The starting design is a 118-residue nanobody modelled against a CSD domain-containing protein from Ligilactobacillus agilis.

Target sequence: MLTGVIDTFETEKGYGFIKPDDSRDKVFMYYTALKQGDFKTLSPGQKVKFLIMEGKKGPQAVMVELID

Starting design: QVKLEESGGGLVQAGGSLRLSCAASGSTSIILIMGWFRQAPGKEREFVADIMVDDGGTYYADSVKGRFTIYRDNYKNTVYLQMNSLKPEDTAVYYCNALSYRNYEEYWGQGTQVTVSS

Here is the predicted structure of the unmutated complex.
């Protein structure tokens, strides 16, 4: 799994972005990608682990989990 | 480049229904998510709903849950907002919005007026 931080997450819109630790560009995250917990508590700077799914409409973060 | 055109706005009595349409044209293959925002006079633009183009996942503002439904039809480049149980507070200009997966650029329509009378 990759690691990174929440770059932005707009709980009002239900989506945001992860900034991967490996210096690649930020990755889109829809709220349904959060494996466990409440997406309404997501905030910038929280550490996450995740996978990237290469969809028809570009890369998306999936299986997102908060980590300490 | 993506162009968005809204239609379906109008005047309706409270408790009534309207369906808004947003047709996307141009480089539509880059669209990741489409949705609706609204802006009432003197207020900031607020989110209403969005839908993921690939899998149809949806998200709604709390103020419209259970009353509004966002969906796509057979054209795939057209998104609808079914608005039921309309209230005077739903009066606003409704804007279609799209996010591309290329540089995460946003595109906006011109807006369509919805007026809900008491």
């Amino acid at each position: 799994m990759l690691t990174g931080v929440i770059d932005t997450f707009e709980t009002e819109k239900g989506y945001g972005f992860i900034k991967p630790d490996d210096s690649r560009d930020k990755v889109f995250m829809y709220y349904t990608a959060l494996k466990q917990g409440d997406f309404k508590t997501l905030s910038p700077g929280q550490k996450v682990k995740f996978l990237i799914m290469e969809g028809k409409k570009g890369p998306q973060a999936v299986m997102v989990e908060l980590i300490d | 480049q993506v162009k968005l055109e809204e239609s379906g706005g109008g005047l309706v009595q409270a408790g009534g229904s309207l369906r808004l349409s947003c047709a996307a044209s141009g480089s539509t293959s880059i669209i990741l998510i489409m949705g609706w925002f609204r802006q009432a006079p003197g207020k900031e633009r607020e989110f209403v709903a969005d839908i993921m183009v690939d899998d149809g996942g949806t998200y709604y503002a709390d103020s419209v849950k259970g009353r509004f439904t966002i969906y796509r039809d057979n054209y795939k480049n057209t998104v609808y907002l079914q608005m039921n149980s309309l209230k005077p507070e739903d009066t606003a200009v409704y804007y279609c919005n799209a996010l591309s997966y290329r540089n995460y650029e946003e595109y906006w329509g011109q807006g369509t007026q919805v007026t809900v009378s008491s």

Residues are numbered sequentially along each chain, without an antibody numbering scheme. All structures and outcomes are computed, so a gain or loss describes the predicted quality of the interface and has not been tested by experiment.

The binder covers an aromatic patch formed by target Y15, F17, F28 and Y30, using L32 and I33 from CDR1, M52 from CDR2, and L99 and Y104 from CDR3. On one side, binder S29, V53, D54 and Y101 meet the target loop around K57. On the other, binder Y59 and framework residues F37 and F47 lie against the loop carrying target K13, which forms a salt bridge with binder E106. Each design is made from, and compared with, the best one so far, called the parent.

## Design 1: L32→D + Y104→W

Binder L32 rests on target F28 and Q60, while Y104 contacts target F17, K26 and F28 and hydrogen-bonds to that strand's backbone. The pair gives a large predicted loss, and the binder cannot be placed reliably. Burying a carboxylate against F28 is a plausible cost, though the bulkier tryptophan could also contribute.

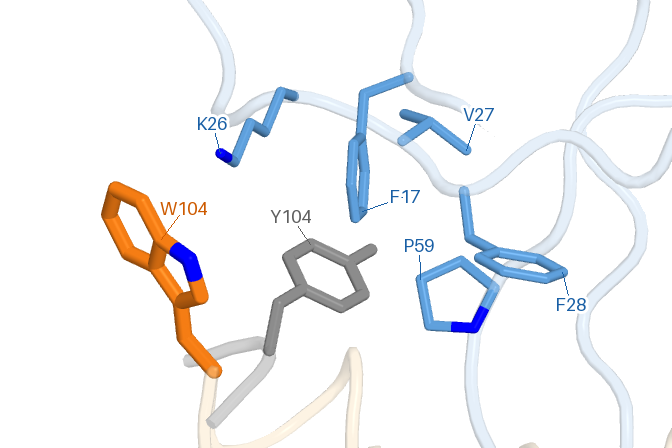
Y104→W overlaid on the parent's pose, with the old side chain gray, the new one orange, and target residues including F17, K26 and F28 blue. Only one of the repeated predictions is pictured each time, with dashes for its possible hydrogen bonds; the text follows the consensus of the predictions, so the two can differ.

## Design 2: D50→E

In CDR2, D50 hydrogen-bonds to target Y30. Lengthening it produces a predicted loss. Glutamate keeps the bond and adds packing against Y30, but binder G57 and Y59 lose their backbone hydrogen bonds to that residue, suggesting that the extra methylene displaces the neighbouring backbone.

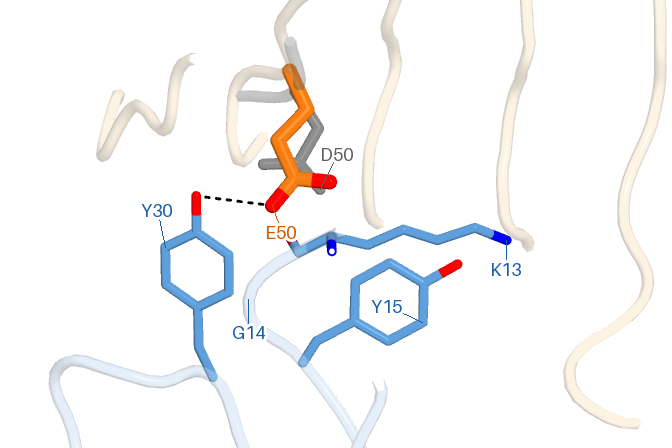
D50→E beside target K13, Y15 and Y30.

## Design 3: S29→Q + D54→Y + T58→M

Binder S29 and T58 make backbone hydrogen bonds to target K57 and Y31, respectively, and D54 bonds to the backbone of target K56 and K57. The result is a predicted loss. M58 keeps its bond, but Q29 only grazes the lysine loop and Y54 lies against target M53 and Q60 instead. Binder R72 also ends up near the like-charged target K57. A poorer hold on this loop may be responsible.

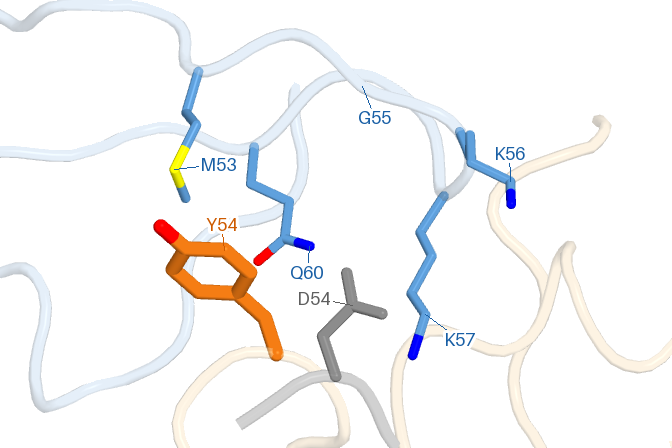
D54→Y among target M53, K56, K57 and Q60.

## Design 4: I33→Y

I33 in CDR1 sits against target Y15 and Y30. Tyrosine here brings a large predicted loss, with no dependable binding arrangement. The space beside the two target rings is probably too small for a third.

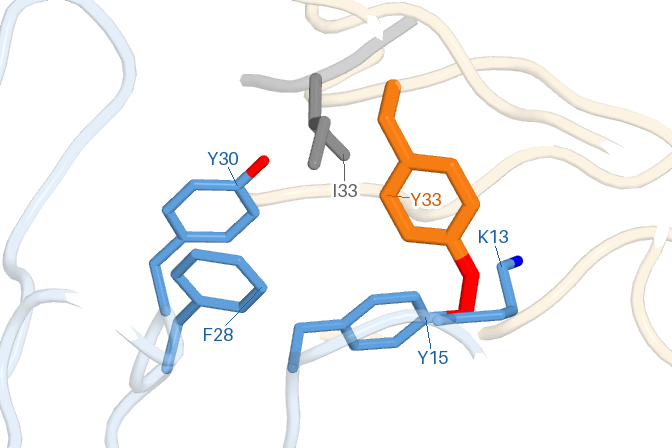
I33→Y with target Y15, F28 and Y30.

## Design 5: M52→L + V53→S + Y59→R

Within CDR2, M52 touches target F28 and Y30, V53 touches target K57, and Y59 spans the target's K13 loop, Y31 and F39. A large predicted loss follows, and the complex is no longer modelled with confidence. Arginine beside K13 could be repelled, and serine offers less nonpolar surface than valine, but these effects are not separated.

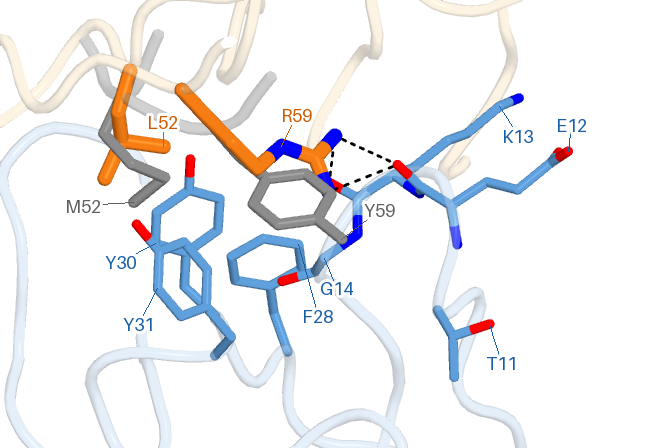
Y59→R and M52→L near target K13, F28, Y30 and Y31.

## Design 6: S29→D + Y101→K + Y104→L

The backbone of binder S29 bonds to target K57. In CDR3, Y101 lies on target K57 and G58, and Y104 on target F17, K26 and F28. Together the changes cause a large predicted loss, leaving the pose uncertain. Leucine cannot make tyrosine's side-chain hydrogen bonds, and lysine may be unwelcome beside a positively charged loop.

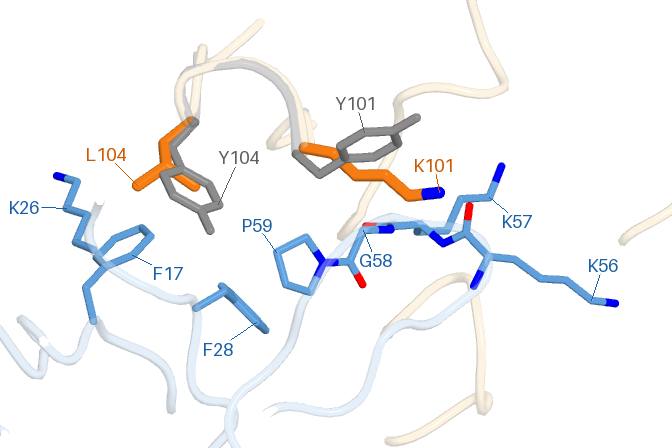
Y104→L and Y101→K overlaid on the parent's pose near target F17, K26, F28 and K57.

## Design 7: I31→N

Binder I31, in CDR1, only brushes target K57. The predicted loss is large, and no reliable pose emerges. Its contacts do not explain this, although isoleucine may help shape CDR1 from within.

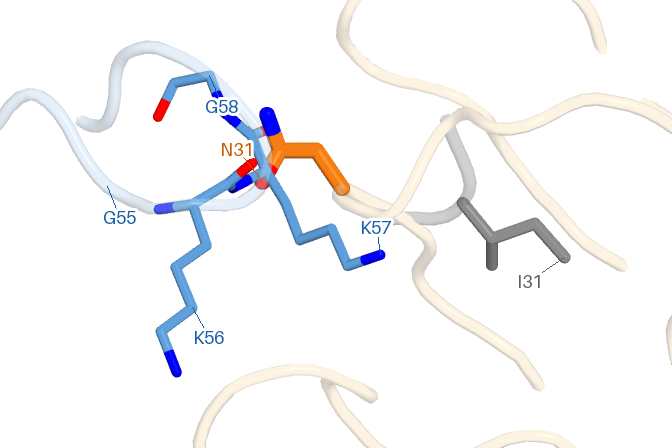
I31→N overlaid on the parent's pose beside target G55 to G58.

## Design 8: Y59→L

Binder Y59 hydrogen-bonds to the backbone of target T11 and contacts E12, K13, G14, Y31 and F39. Leucine yields a predicted gain, and this design becomes the parent. L59 retains target K13, Y31 and F39 and the backbone bond to Y30, while giving up T11, E12 and G14. A compact nonpolar side chain may fit here with less strain, even at the cost of a hydrogen bond.

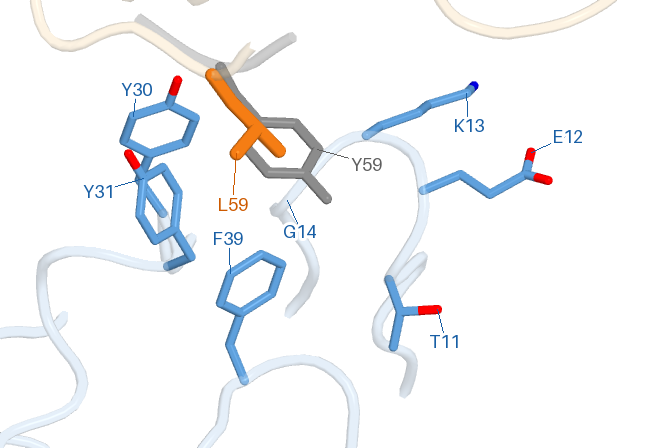
Y59→L among target T11, K13, Y31 and F39.

## Design 9: Y104→K + E106→S

In this parent, Y104 contacts target F17 and K26, while E106 pairs with target K13 and hydrogen-bonds to Y15. Replacing both leads to a large predicted loss, without a trustworthy pose. The changes remove a ring and a salt bridge and make CDR3 more positive near two target lysines, any of which could matter.

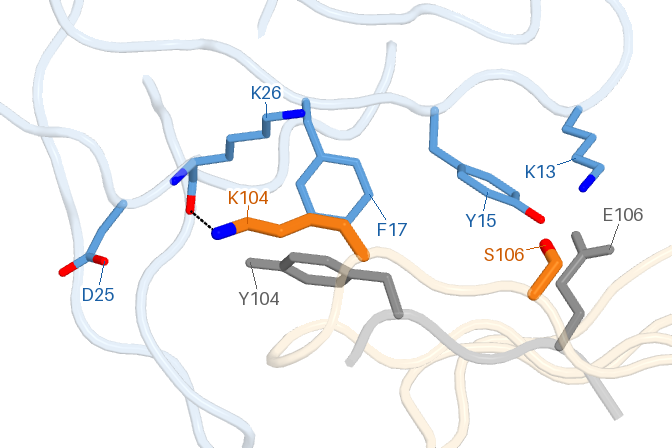
Y104→K and E106→S with target K13, Y15, F17 and K26.

## Design 10: M52→F + L59→Y

Binder M52 lies against target F28 and Y30, and L59 against target K13, Y31 and F39. This combination shows a large predicted loss. F52 keeps both rings and reaches target Q60, while Y59 regains the T11 bond but lacks the backbone bond to Y30. Two larger side chains may prevent CDR2 from seating well.

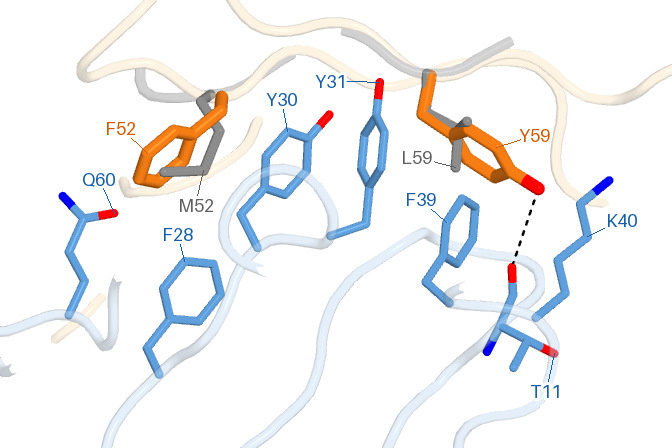
L59→Y and M52→F with target T11, F28, Y30, F39 and Q60.

## Design 11: M52→L + G57→S

Binder M52 contacts target F28 and Y30, and G57 makes a backbone hydrogen bond to Y30. The outcome is a predicted gain, and both changes are carried forward. L52 holds the same two rings, S57 packs against Y30 in place of the bond, and binder D50 adds packing there too. Closer enclosure of Y30 is a possible reason, though neither change is isolated. L52 is evidently tolerable apart from the other changes of design 5.

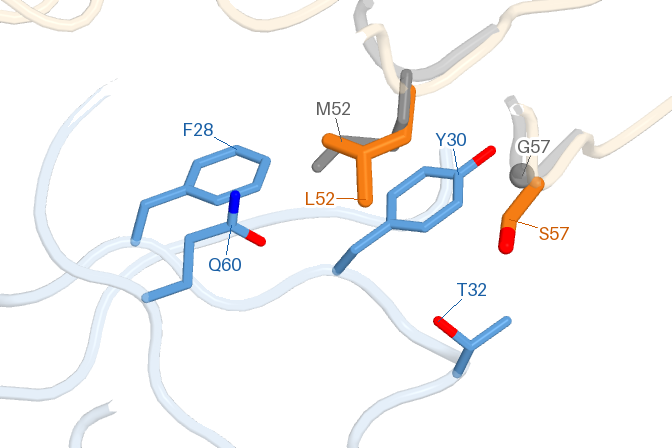
M52→L and G57→S beside target F28, Y30 and T32.

## Design 12: I30→L + L32→I + E105→R

Binder L32 touches target F28, whereas I30 in CDR1 and E105 in CDR3 have no persistent target contact. A predicted gain makes this the new parent. L30 now reaches target K57, and I32 contacts F28, K57 and Q60. Binder I33 and L99 gain packing against target F28 and F17, respectively, and Y101 bonds to the F28 backbone, although Y104 loses its bond to target K26. The reshaped CDR1 may seat the binder better, but an indirect effect of R105, which has no steady contact, remains possible.

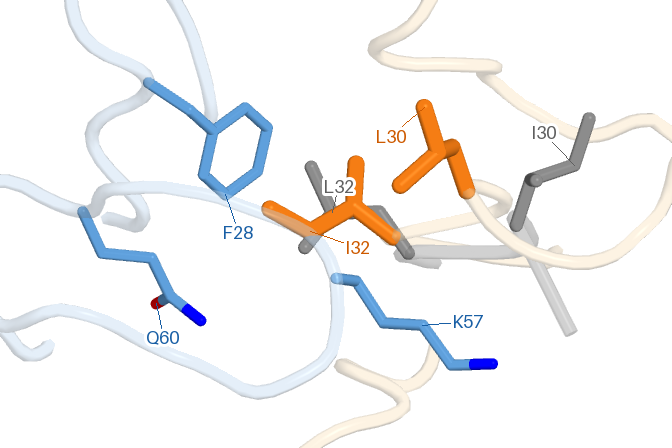
L32→I and I30→L with target F28, K57 and Q60.

## Design 13: I33→V

Binder I33 now touches target Y15, F28 and Y30. With valine the prediction is essentially unchanged, and the parent is kept. V33 loses Y30, while binder S57 gains a backbone bond to it. The site appears to accept a slightly smaller side chain far more readily than the tyrosine of design 4.

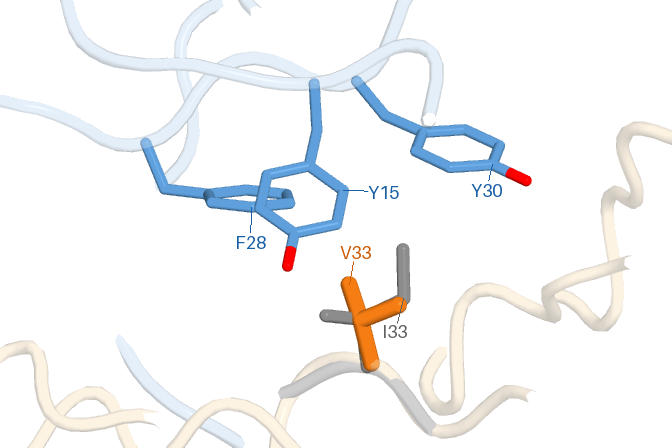
I33→V against target Y15, F28 and Y30.

## Design 14: S29→D + I33→V + L59→Y

Binder S29 bonds to target K57, I33 sits on the aromatic patch, and L59 meets target K13, Y31 and F39. The three changes incur a large predicted loss. D29 keeps the backbone bond, V33 loses target Y30 and Y59 recovers T11. Elsewhere, binder I32 leaves target K57 and Q60, and L99 leaves target F17. Since V33 alone is neutral, suspicion falls on the other changes or the combination.

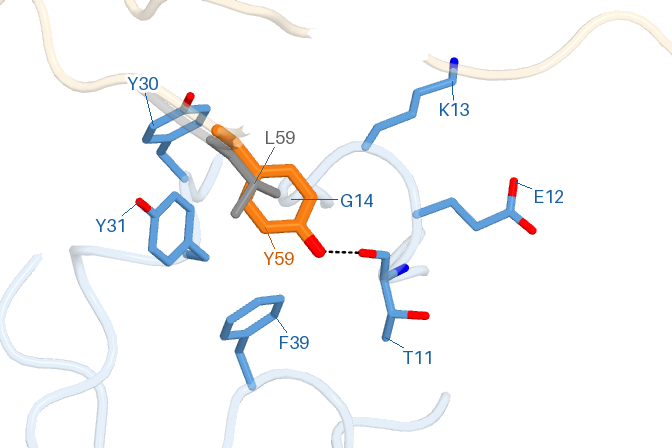
L59→Y near target T11, K13, Y31 and F39.

## Design 15: S29→D + V53→M + L59→Y

Binder S29 and V53 both contact target K57, across the interface from L59 and its target partners K13, Y31 and F39. Here there is a predicted loss. M53 maintains the K57 contact and Y59 bonds to target T11, but D29 scarcely reaches the loop. Binder I32 again loses target K57 and Q60, suggesting a similar disturbance of CDR1.

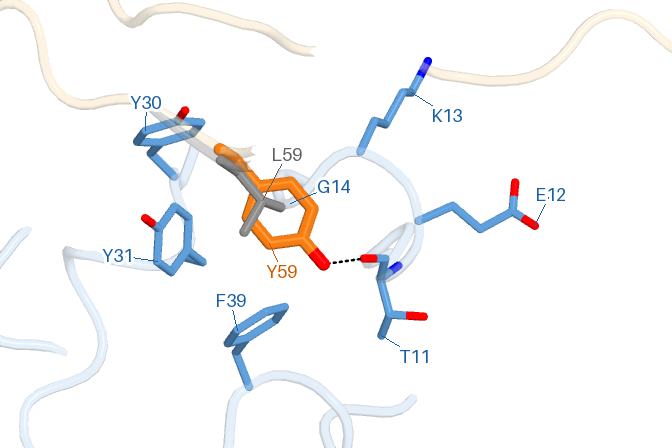
L59→Y beside target T11 to G14, Y30 and Y31.

## Design 16: L59→Y

Only binder L59 changes, at its site against target K13, Y31 and F39. Restoring tyrosine causes a large predicted loss. Y59 regains target T11, E12 and G14, yet binder L30 and I32 both lose target K57, and I32 also loses Q60. Accommodating the ring probably shifts the binder enough to loosen CDR1, so added local contacts need not improve the whole interface.

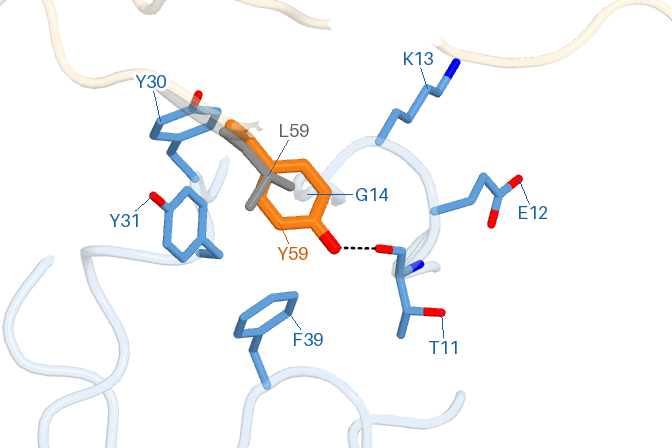
L59→Y with target T11, E12, G14 and F39.

## Design 17: D54→S + L59→Y + R102→P

Binder D54 hydrogen-bonds to target Q60 and the K56 backbone, L59 meets target K13, Y31 and F39, and R102 in CDR3 has no lasting contact. The prediction is about level with the parent, which is retained. S54 keeps only the Q60 bond, Y59 bonds to target T11, and P102 stays unengaged. The CDR1 contacts lost in design 16 are again absent, while binder Y101 gains target K57. S54, P102 or both apparently offset the tyrosine, in a way the contacts do not clearly explain.

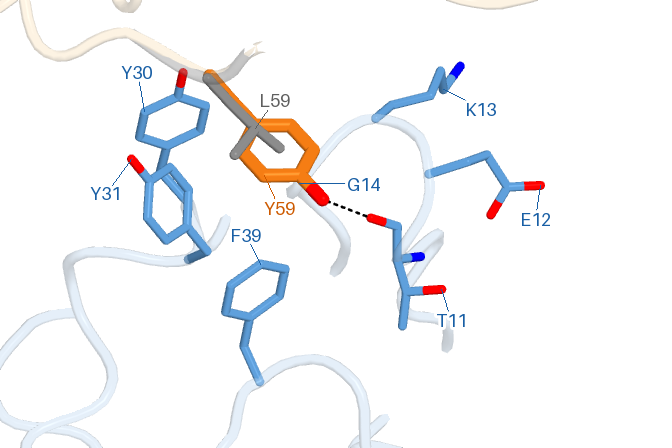
L59→Y among target T11, K13, Y30 and F39.

## Design 18: Y101→L

Binder Y101 lies on target F28, G58 and P59 and hydrogen-bonds to the backbone of F28 and P59. Neither a gain nor a loss is predicted, so the parent stands. L101 contacts target F17 and F28, and this nonpolar packing may compensate for the missing bonds.

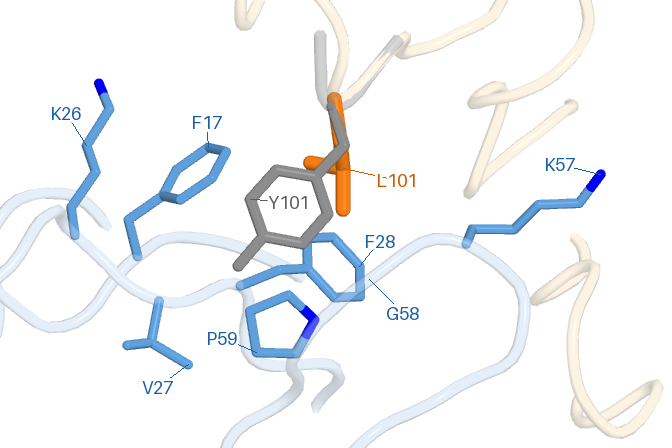
Y101→L with target F17, F28, G58 and P59.

## Design 19: I32→L + L99→R

Binder I32 touches target F28, K57 and Q60, while L99 in CDR3 covers target Y15, F17 and F28. The pair suffers a large predicted loss, with no well-defined pose. Earlier parents tolerate L32, so the likelier cause is arginine's long, charged side chain on the aromatic patch.

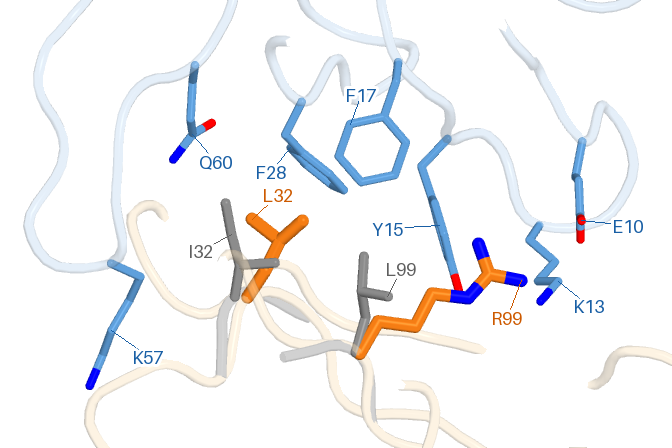
L99→R and I32→L overlaid on the parent's pose near target Y15, F17, F28 and Q60.

## What the predictions favor

Design 12 is the best overall, with a confidently modelled interface and a large predicted gain over the start. It carries I30→L + L32→I + M52→L + G57→S + Y59→L + E105→R.

Final design: QVKLEESGGGLVQAGGSLRLSCAASGSTSLIIIMGWFRQAPGKEREFVADILVDDGSTLYADSVKGRFTIYRDNYKNTVYLQMNSLKPEDTAVYYCNALSYRNYREYWGQGTQVTVSS

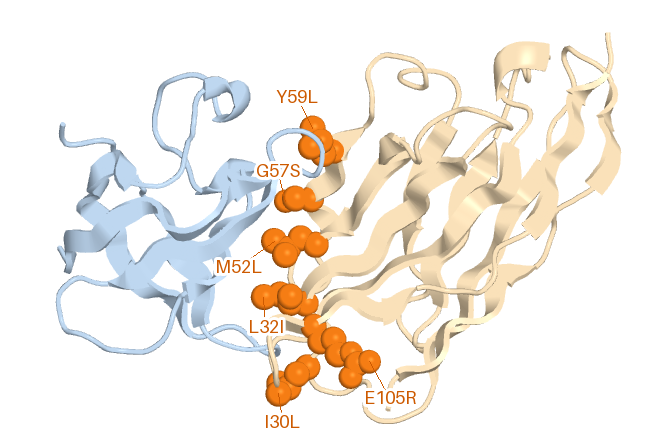
The final complex, with the target pale blue, the binder pale orange, and side chains that differ from the start as orange spheres.

The predictions favor covering target Y15, F17, F28 and Y30 with medium-sized aliphatic side chains, supplied by binder I32, I33, L52 and L99. Valine also serves at position 33, and leucine can replace Y101. Leucine is preferred at binder position 59, where restoring tyrosine breaks even only alongside D54→S + R102→P.

Around this core, the favored binder has D50 hydrogen-bonding to target Y30, a small polar residue at 54 near target Q60, and E106 paired with target K13. Binder L30 and V53 rest against target K57, and Y104 against target F17 and K26. Apart from D50, support for these outer positions comes only from combined changes.

The predictions argue against a large ring at binder position 33, a longer acid at 50, and asparagine in place of I31. Less directly, they also disfavor charges on the aromatic patch and new positive side chains facing the target's lysines.